The target is a helix-turn-helix type 11 domain-containing protein from Chloroflexota.

Target (residues unprefixed): MSRTPQYEKLLAELNAGELPTIVRKILDALLQAPKGLTRKGLIRIVIGEEPDNNLSNDTRDRKIRKGIEYLRNLGFPIVSTSGKAGYKLDTDPKNIEDMIREWESRIVHLQQRVDAARHYHDLFIRIFHAKRNDG

Starting antibody Fv (heavy chain H:, light chain L:, each numbered sequentially): VH: EVQLLESGPELVRLGASVKVSCKASGYTFTNYRMYWVKQSHGKSLEWIGYIDMGNGKTSYNQKFKGKATLTVDKSSSTAFMHLNSLTSEDSAVYYCARHDRGLTKPPAGAYWGQGTSVTVSS VL: DIVMTQAAPSVPVTPGESVSISCRSSKSLENSFGENALYWFLQRPGQSPQLLIYRASTRFSGVPDRFSGSGSGTAFTLRISKVEAEDVGVYYCMQNLQLPPTFGGGTKLDVK

Co-folded model of the target and the binder:
């Protein structure tokens, strides 16, 4: 699967480490509601507006779902509730530890790829400079 | 009540090394990143990198990779920046600054140390 | 890297006047949620930087309401109404949309 420009932008924002306001509000809301929140409940709490009866094409619901995906990409263990009507944080300490380990492994792999790319970049420059100077 | 206290001014020789400290107080420092920022005289600010005060992980501006090394001592709530192989271009004021990862209201740059002047002499 | 440009290196001002300081970025600073990752700092003479504005327009706690931020995308403005003598210093914009965070060159507010 190829990465999209939107995914590349999201990765850059995650690396900068500042949570968008809506993402922080979603996280806070889920932390305060251990049994989870419905999608309509998240719209009320996070956005402060009454949701429509039908969430199809609701831009506020789309923003909530985008924020959930952002949190999942950070490694937060957010699961869908029964019937996919909402979300909750899985607060089982073992599952949290497993997600931390998985995230740490992904960071290690990404850093290894960056280091390898920089190594070859540096080596490539030295080889071409040495050949040019030699002759 | 949040306070970042940096070590005092340093006069160091060309080619030597220096270690700047930043002691944190008034907050749970393991929940934050510590940014380090360089300001050469009469010039703008340059971000050096950060260290996660809880797990010790770092990220560096490519410009400073190999020049700066960031560490943390959890027992003293102190972040350190080590600069090696000093040149005259390393003469600057160095700041530490707390970076909030978005779980509180203040974002990056709400709290700064007082700055550490590093002067490299020949 | 995202280049941050403050075109005016200094602006002379008389106390009581209003002033605007401009900042431009080489790329849009809008994050995936429409927020602009743009900061304003004041560095008074001999002091460390202090945060004034974050997310382009949100005042940091304790900052007087004569400071306001506006703009989006690639163009931003810090407005200071009724400038006071204590407002002297250099004003920097900064982006934190992506690493490395980058600063503008600064605009000195020279209060007469």
């Amino acid at each position: 699967m190829s990465r999209t420009p939107q995914y590349e932008k999201l990765l850059a924002e995650l690396n900068a480490g500042e949570l968008p306001t809506i993402v922080r509000k979603i996280l806070d809301a889920l932390l305060q509601a251990p049994k989870g929140l419905t999608r309509k409940g998240l719209i009320r709490i996070v956005i402060g507006e009454e949701p429509d009866n039908n969430l199809s094409n609701d831009t506020r619901d789309r923003k909530i779902r985008k924020g959930i995906e952002y949190l999942r990409n950070l490694g937060f263990p957010i699961v869908s509730t029964s019937g996919k009507a909402g979300y909750k944080l899985d607060t089982d300490p073992k599952n949290i530890e497993d997600m931390i380990r998985e995230w740490e492994s992904r960071i290690v792999h990404l850093q290894q790829r960056v280091d390898a790319a920089r190594h070859y970049h540096d080596l490539f420059i030295r080889i071409f400079h040495a050949k040019r100077n030699d002759g | 009540e949040v306070q970042l206290l940096e070590s005092g001014p340093e006069l160091v020789r060309l080619g030597a090394s220096v270690k700047v400290s930043c002691k944190a107080s008034g907050y749970t420092f393991t929940n934050y990143r510590m940014y380090w920022v360089k300001q050469s005289h009469g010039k703008s600010l340059e971000w050096i990198g950060y260290i996660d005060m809880g797990n010790g992980k770092t990220s560096y501006n490519q410009k400073f990779k190999g020049k700066a090394t960031l560490t943390v001592d959890k027992s003293s709530s102190t972040a350190f920046m080590h600069l090696n192989s000093l040149t005259s271009e390393d003469s600057a004021v160095y700041y530490c600054a707390r970076h909030d990862r978005g779980l509180t209201k203040p974002p990056a740059g709400a709290y700064w140390g007082q700055g550490t002047s590093v002067t490299v002499s020949s | 890297d995202i280049v941050m440009t403050q075109a005016a290196p200094s602006v002379p001002v008389t106390p009581g006047e209003s002033v605007s300081i401009s900042c431009r970025s080489s790329k849009s600073l809008e994050n995936s949620f429409g927020e602009n990752a743009l900061y304003w700092f004041l560095q008074r003479p001999g002091q460390s930087p202090q945060l004034l504005i974050y997310r382009a327009s949100t005042r940091f706690s304790g900052v007087p309401d004569r400071f306001s931020g506006s703009g989006s995308g690639t163009a931003f403005t810090l407005r200071i109404s009724k400038v006071e003598a204590e407002d002297v210093g250099v004003y920097y914009c900064m982006q934190n949309l992506q690493l490395p965070p980058t600063f503008g060159g600064g605009t000195k507010l020279d209060v007469k």

All structures and changes in binding described here come from computation rather than experiment.

## Step 1: H:H99L

H:His99, in CDR-H3, rests against Gly17 in a target loop. After its swap to leucine, the binder is predicted to bind more loosely, and the starting sequence remains the working design. The variant cannot be placed reliably on the target. Leucine may fit this exposed backbone less well than a flat, polar ring does.

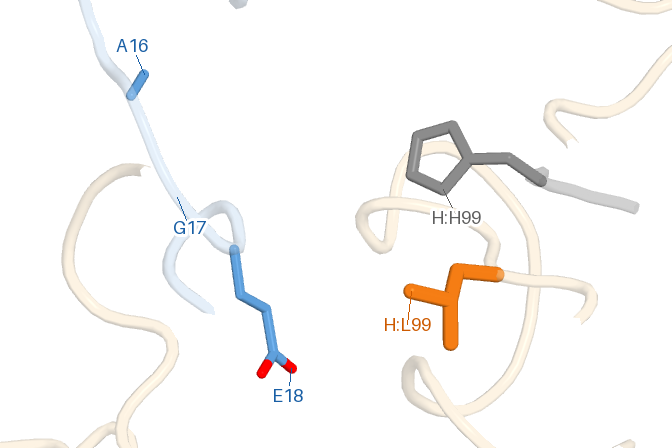
H:H99L near Ala16, Gly17 and Glu18, with the old side chain gray, the new one orange and target residues blue. Each close-up shows one of several predicted models, with close polar atoms joined by dashes; the text follows the consensus of the predictions, so the two can differ.

## Step 2: L:F33I and L:L99Y

L:Phe33, in CDR-L1, lies against Pro20, Ile22, Val23, Lys66, Gly67 and Tyr70, while L:Leu99, in CDR-L3, touches Asn15 and Ala16. The binder with both swaps is predicted to underperform the working design and is set aside. No dependable binding mode emerges. Isoleucine may cover less of the broad patch beneath the ring, or tyrosine may crowd the target loop.

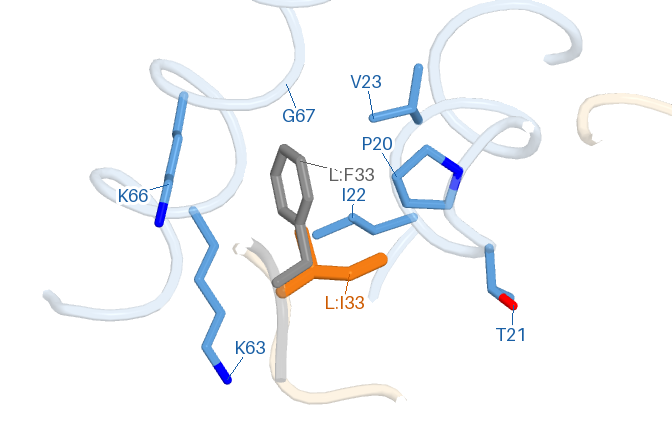
L:F33I overlaid on the earlier pose, near Pro20, Ile22, Val23, Lys66 and Gly67.

## Step 3: H:R33Y, L:F33D and L:N96L

H:Arg33, in CDR-H1, hydrogen-bonds to the Ala16 backbone, L:Phe33 covers the patch around Val23, and L:Asn96, in CDR-L3, hydrogen-bonds to Glu18. Owing to these swaps, the modelled complex weakens, and none is kept. Its geometry is uncertain. Placing aspartate on a largely nonpolar surface is plausibly costly, although the other swaps also replace hydrogen-bonding residues.

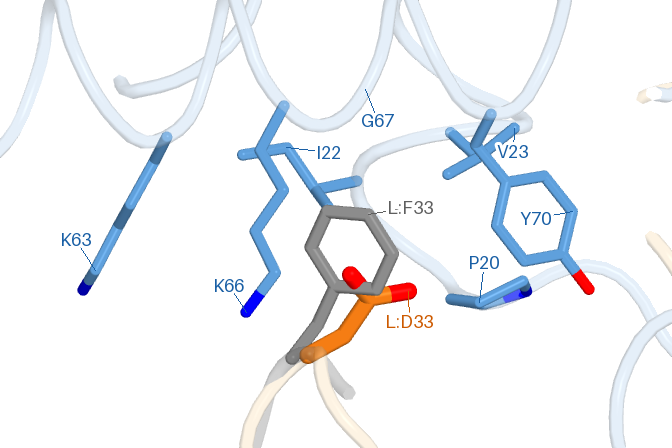
L:F33D overlaid on the earlier pose, near Pro20, Ile22, Val23, Lys66 and Tyr70.

## Step 4: H:P106G and H:A108I

Neither H:Pro106 nor H:Ala108, both in CDR-H3, has a lasting contact with the target. Following the two swaps, the binder is expected to bind more strongly and becomes the working design. The new residues also lack persistent contacts, so the gain has no direct explanation. Glycine's flexibility or isoleucine's bulk may help the loop adopt a more suitable shape.

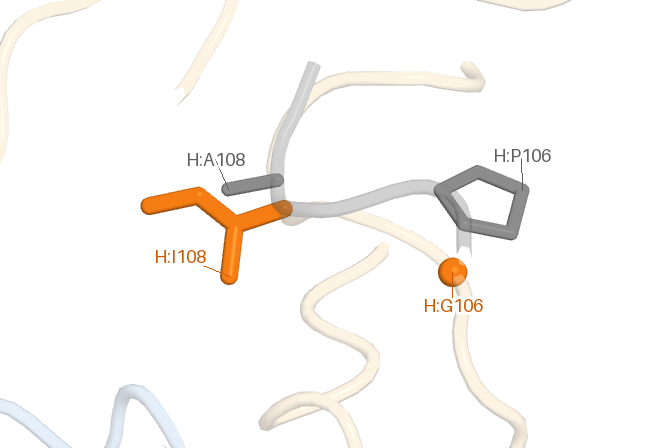
H:A108I and H:P106G, with no target residue near enough to draw.

## Step 5: H:R33H, H:K105Q and L:L99T

H:Arg33 now hydrogen-bonds to the Asn15 backbone, H:Lys105 in CDR-H3 grazes Arg24 and Asp28, and L:Leu99 rests on Asn15 and Ala16. Once these swaps are made, the predicted interaction is severely undermined, and the working design stands. The variant finds no convincing placement. Histidine and threonine may be too short to reach the target loop, while glutamine gives up a positive charge near Asp28.

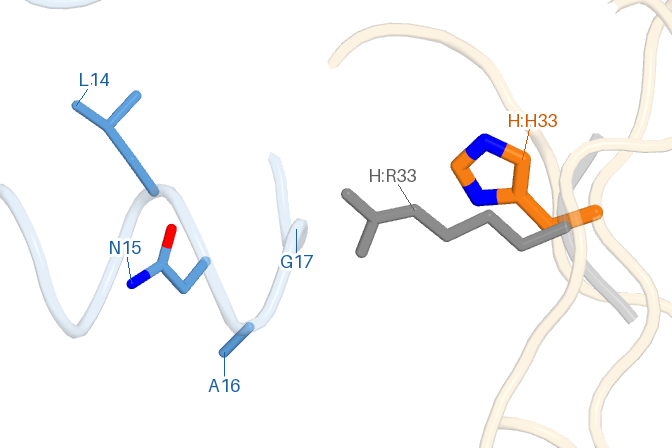
H:R33H overlaid on the earlier pose, near Leu14, Asn15, Ala16 and Gly17.

## Step 6: H:A110F

H:Ala110, near the end of CDR-H3, makes no consistent contact with the target. Computed affinity after its swap to phenylalanine stands above that of the working design, and the swap is carried forward. The ring does not engage the target either, but H:Arg101 gains hydrogen bonds to the backbone of Leu14, Ala16 and Gly17. The larger residue may brace CDR-H3 so that this arginine can reach their carbonyl oxygens.

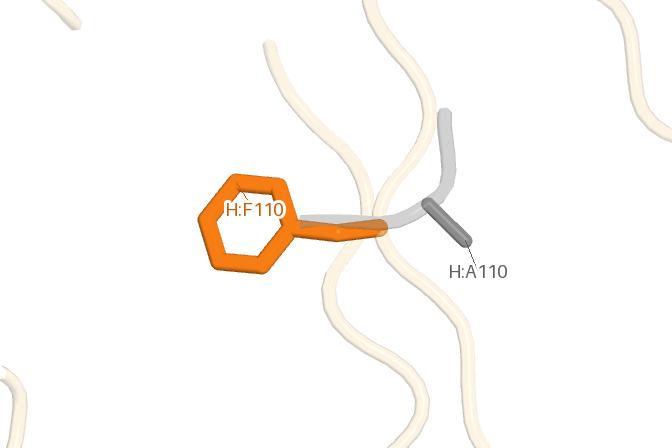
H:A110F, with no target residue within drawing range.

## Step 7: L:R55A

L:Arg55, in CDR-L2, hydrogen-bonds to Thr21 and the Leu19 backbone. After its swap to alanine, the binder is predicted to bind more loosely, so arginine stays. Alanine loses touch with the target. Elsewhere, H:His99 leaves Gly17 and H:Arg101 loses its bonds to Leu14 and Ala16, although new contacts form, including H:Ile108 against Arg24. The long hydrogen-bond donor at L:55 therefore seems to steady the wider interface.

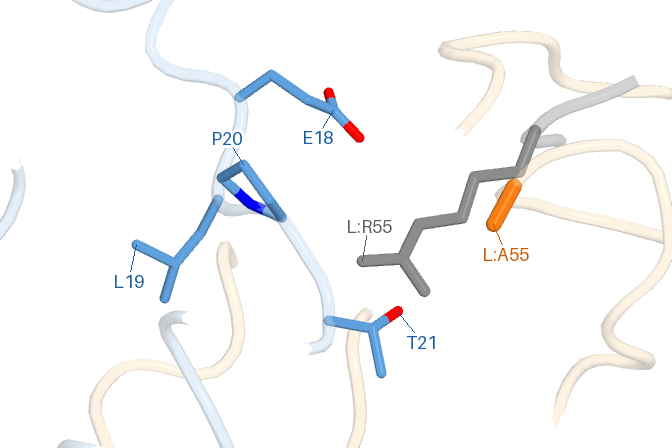
L:R55A beside Glu18, Leu19, Pro20 and Thr21.

## Step 8: H:L103F

H:Leu103, in CDR-H3, sits against Leu19. The binder with phenylalanine here roughly matches the working design in predicted binding, and the swap is not adopted. The ring keeps Leu19 and also reaches Leu74. This hydrophobic surface appears to accept either side chain, with no clear reward for the extra contact alone.

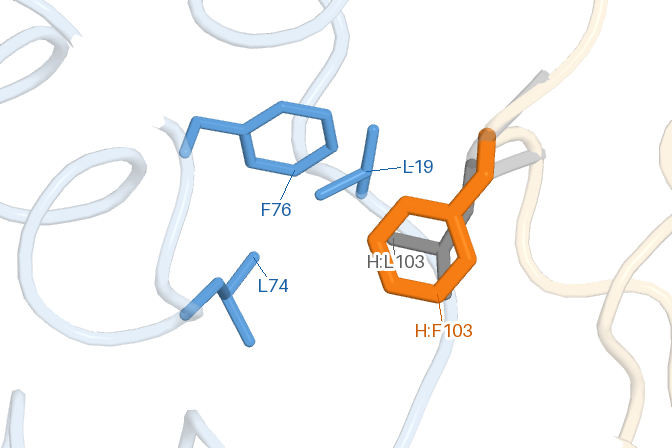
H:L103F beside Leu19, Leu74 and Phe76.

## Step 9: H:L103F, H:T104L and L:N96L

H:Leu103 touches Leu19, and the backbone of its neighbour H:Thr104 hydrogen-bonds to Arg24. L:Asn96 lies against Ala16 and Gly17, with a backbone-to-backbone bond to the latter. Owing to these swaps, the modelled complex weakens sharply, and the variant is dropped.

H:Phe103 now meets Leu19 and Ile107, while H:Leu104 meets Ile100 and Glu104, suggesting a shifted pose. L:Leu96 keeps the packing but not the Gly17 bond, and H:Arg101 loses its bond to Ala16. Since H:L103F is tolerated alone, the new leucines are the likelier cause, perhaps by trading well-aligned polar contacts for less specific packing.

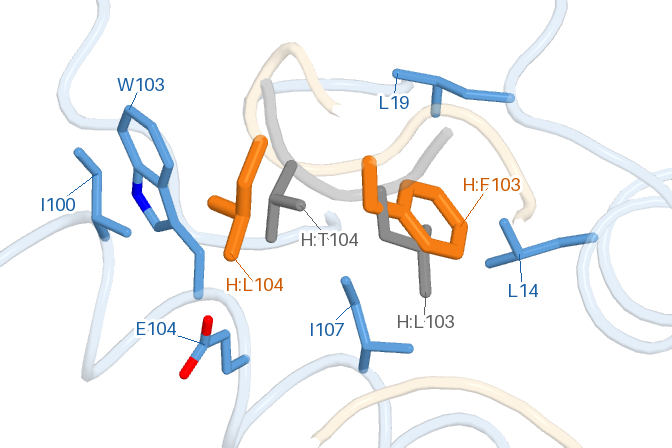
H:L103F and H:T104L, with the old binder overlaid on the new pose, near Leu19, Ile100, Glu104 and Ile107.

## Step 10: H:H99N, H:G102Y and L:N96L

H:His99 touches Gly17 and hydrogen-bonds to Glu18, the H:Gly102 backbone bonds to Arg24, and L:Asn96 holds Ala16 and Gly17. Following these swaps, the binder is expected to bind more weakly, and the working design is unchanged.

H:Asn99 makes no lasting contact, H:Tyr102 meets Phe76 instead of Arg24, and L:Leu96 retains only Ala16. H:Arg101 loses its bonds to Leu14, Ala16 and Gly17, and L:Arg55 comes close to the like-charged Arg24. A few gains, including a bond from H:Arg33 to Ala16, apparently fail to offset the disrupted polar network.

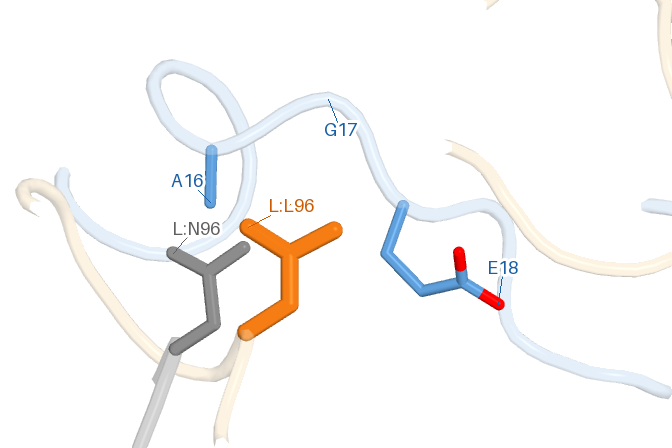
L:N96L beside Ala16, Gly17 and Glu18.

## Step 11: H:L103F, H:G106E and H:I108P

H:Leu103 rests on Leu19, H:Gly106 brushes Arg24, and H:Ile108 now lies against Glu18. Once these swaps are made, the predicted interaction is preserved at about the level of the working design, which is retained. H:Phe103 touches Leu19 and Leu74, and its backbone bonds to Arg24. H:Pro108 keeps the Glu18 contact, while H:Glu106 forms no stable salt bridge or other target contact. This stretch of CDR-H3 seems fairly permissive, though small effects could cancel.

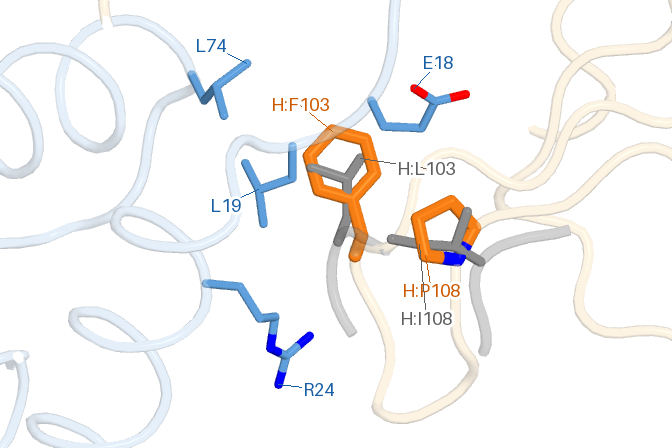
H:L103F and H:I108P near Glu18, Leu19, Arg24 and Leu74.

## Step 12: L:S32N, L:R55I and L:L97I

L:Ser32, in CDR-L1, hydrogen-bonds to Glu13 through its side chain and to Glu13 and Lys66 through its backbone. L:Arg55 bonds to Leu19 and Thr21, and L:Leu97, in CDR-L3, leans on Glu13. Computed affinity after these swaps stands far below that of the working design, and they are discarded. No trustworthy complex is obtained. Like alanine, isoleucine cannot supply the hydrogen bonds of L:Arg55, and the other swaps may disturb the fit around Glu13.

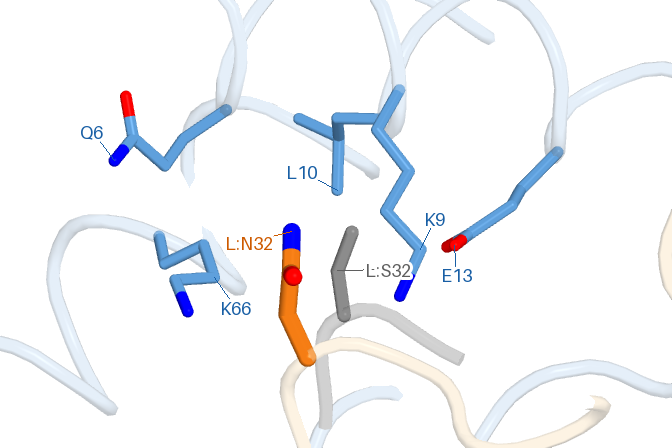
L:S32N overlaid on the earlier pose, near Lys9, Leu10, Glu13 and Lys66.

## Step 13: H:L103V, H:K105R and L:L99V

H:Leu103 contacts Leu19, the H:Lys105 backbone bonds to Arg24, and L:Leu99 covers Asn15 and Ala16. After these swaps, the binder is expected to bind much more loosely, so none is taken forward. Its position on the target is unresolved. Although the swaps look conservative, each valine shortens a packing side chain, and the bulkier charged group of arginine may sit poorly near Arg24.

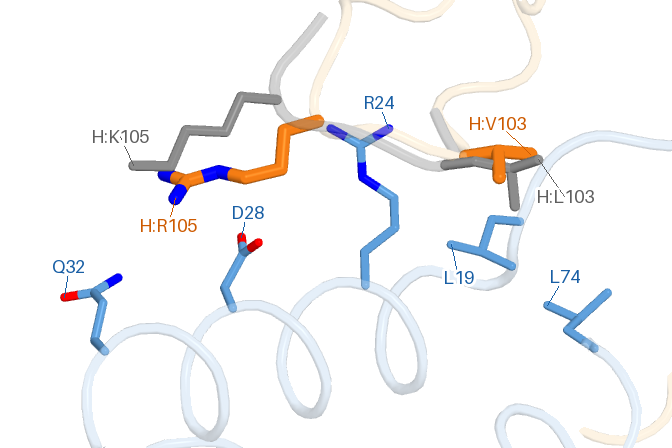
H:L103V and H:K105R near Leu19, Arg24, Asp28 and Leu74.

## Step 14: H:R33K, H:L103F and L:Q98V

H:Arg33 bonds to the Asn15 backbone, H:Leu103 touches Leu19, and L:Gln98, in CDR-L3, only skims Ala16. The binder with these swaps is predicted to outbind the working design and replaces it.

H:Lys33 merely grazes Asn15, but H:Phe103 spans Leu19, Leu74 and Phe76, and L:Val98 settles on Ala12. H:Arg101 adds packing against Asn15 and a hydrogen bond to Tyr70, while L:Phe33 loses a contact with Leu10 and L:Arg55 its bond to Leu19. Fuller hydrophobic packing may contribute, but H:L103F alone makes little difference, so the gain probably involves one or both companion swaps.

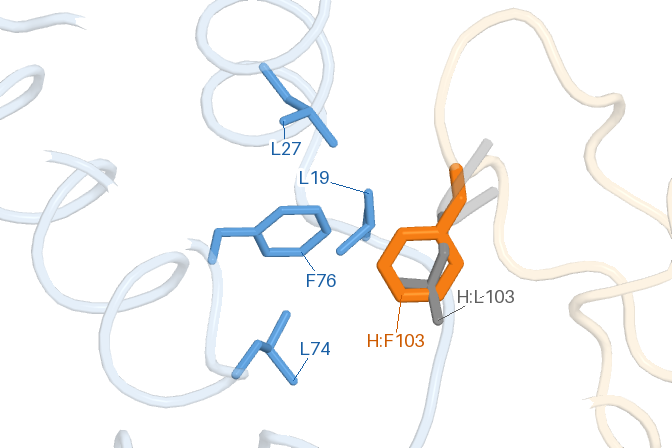
H:L103F beside Leu19, Leu27, Leu74 and Phe76.

## What the predictions favor

The best design overall comes from step 14 and carries H:R33K, H:L103F, H:P106G, H:A108I, H:A110F and L:Q98V. Its predicted binding is far better than that of the starting design, with moderate confidence in the modelled interface.

Final sequence: VH: EVQLLESGPELVRLGASVKVSCKASGYTFTNYKMYWVKQSHGKSLEWIGYIDMGNGKTSYNQKFKGKATLTVDKSSSTAFMHLNSLTSEDSAVYYCARHDRGFTKGPIGFYWGQGTSVTVSS VL: DIVMTQAAPSVPVTPGESVSISCRSSKSLENSFGENALYWFLQRPGQSPQLLIYRASTRFSGVPDRFSGSGSGTAFTLRISKVEAEDVGVYYCMQNLVLPPTFGGGTKLDVK

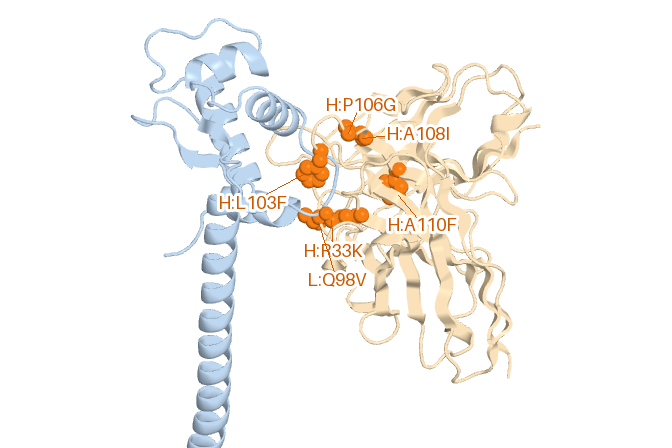
The final complex, with the target pale blue, the binder pale orange and side chains that differ from the start as orange spheres.

The predictions favor polar partners for the target segment from Leu14 to Thr21. H:Arg101 bonds to its backbone, H:His99 and L:Tyr39 to Glu18, L:Asn96 to Gly17, and L:Glu35 and L:Arg55 to Thr21. Nearby, the small L:Ser32 bonds to Glu13 and Lys66, and the backbone of H:Gly102 and H:Gly106 engages Arg24.

Nonpolar side chains suit the surrounding surfaces: an aromatic ring at L:33 between Pro20 and Tyr70, leucine or phenylalanine at H:103 against Leu19, valine at L:98 against Ala12, and leucine at L:97 and L:99. A large residue at H:110 appears to help indirectly, as does the pairing of H:Gly106 with H:Ile108.

The clearest changes to avoid are shortening L:Arg55 to alanine and replacing H:His99 with leucine, each unfavorable in the predictions on its own. Leucine at L:96, substitutes for L:Phe33 or L:Leu99, and bulkier residues at H:102 or H:104 also warrant caution, although the evidence against them comes only from combined swaps.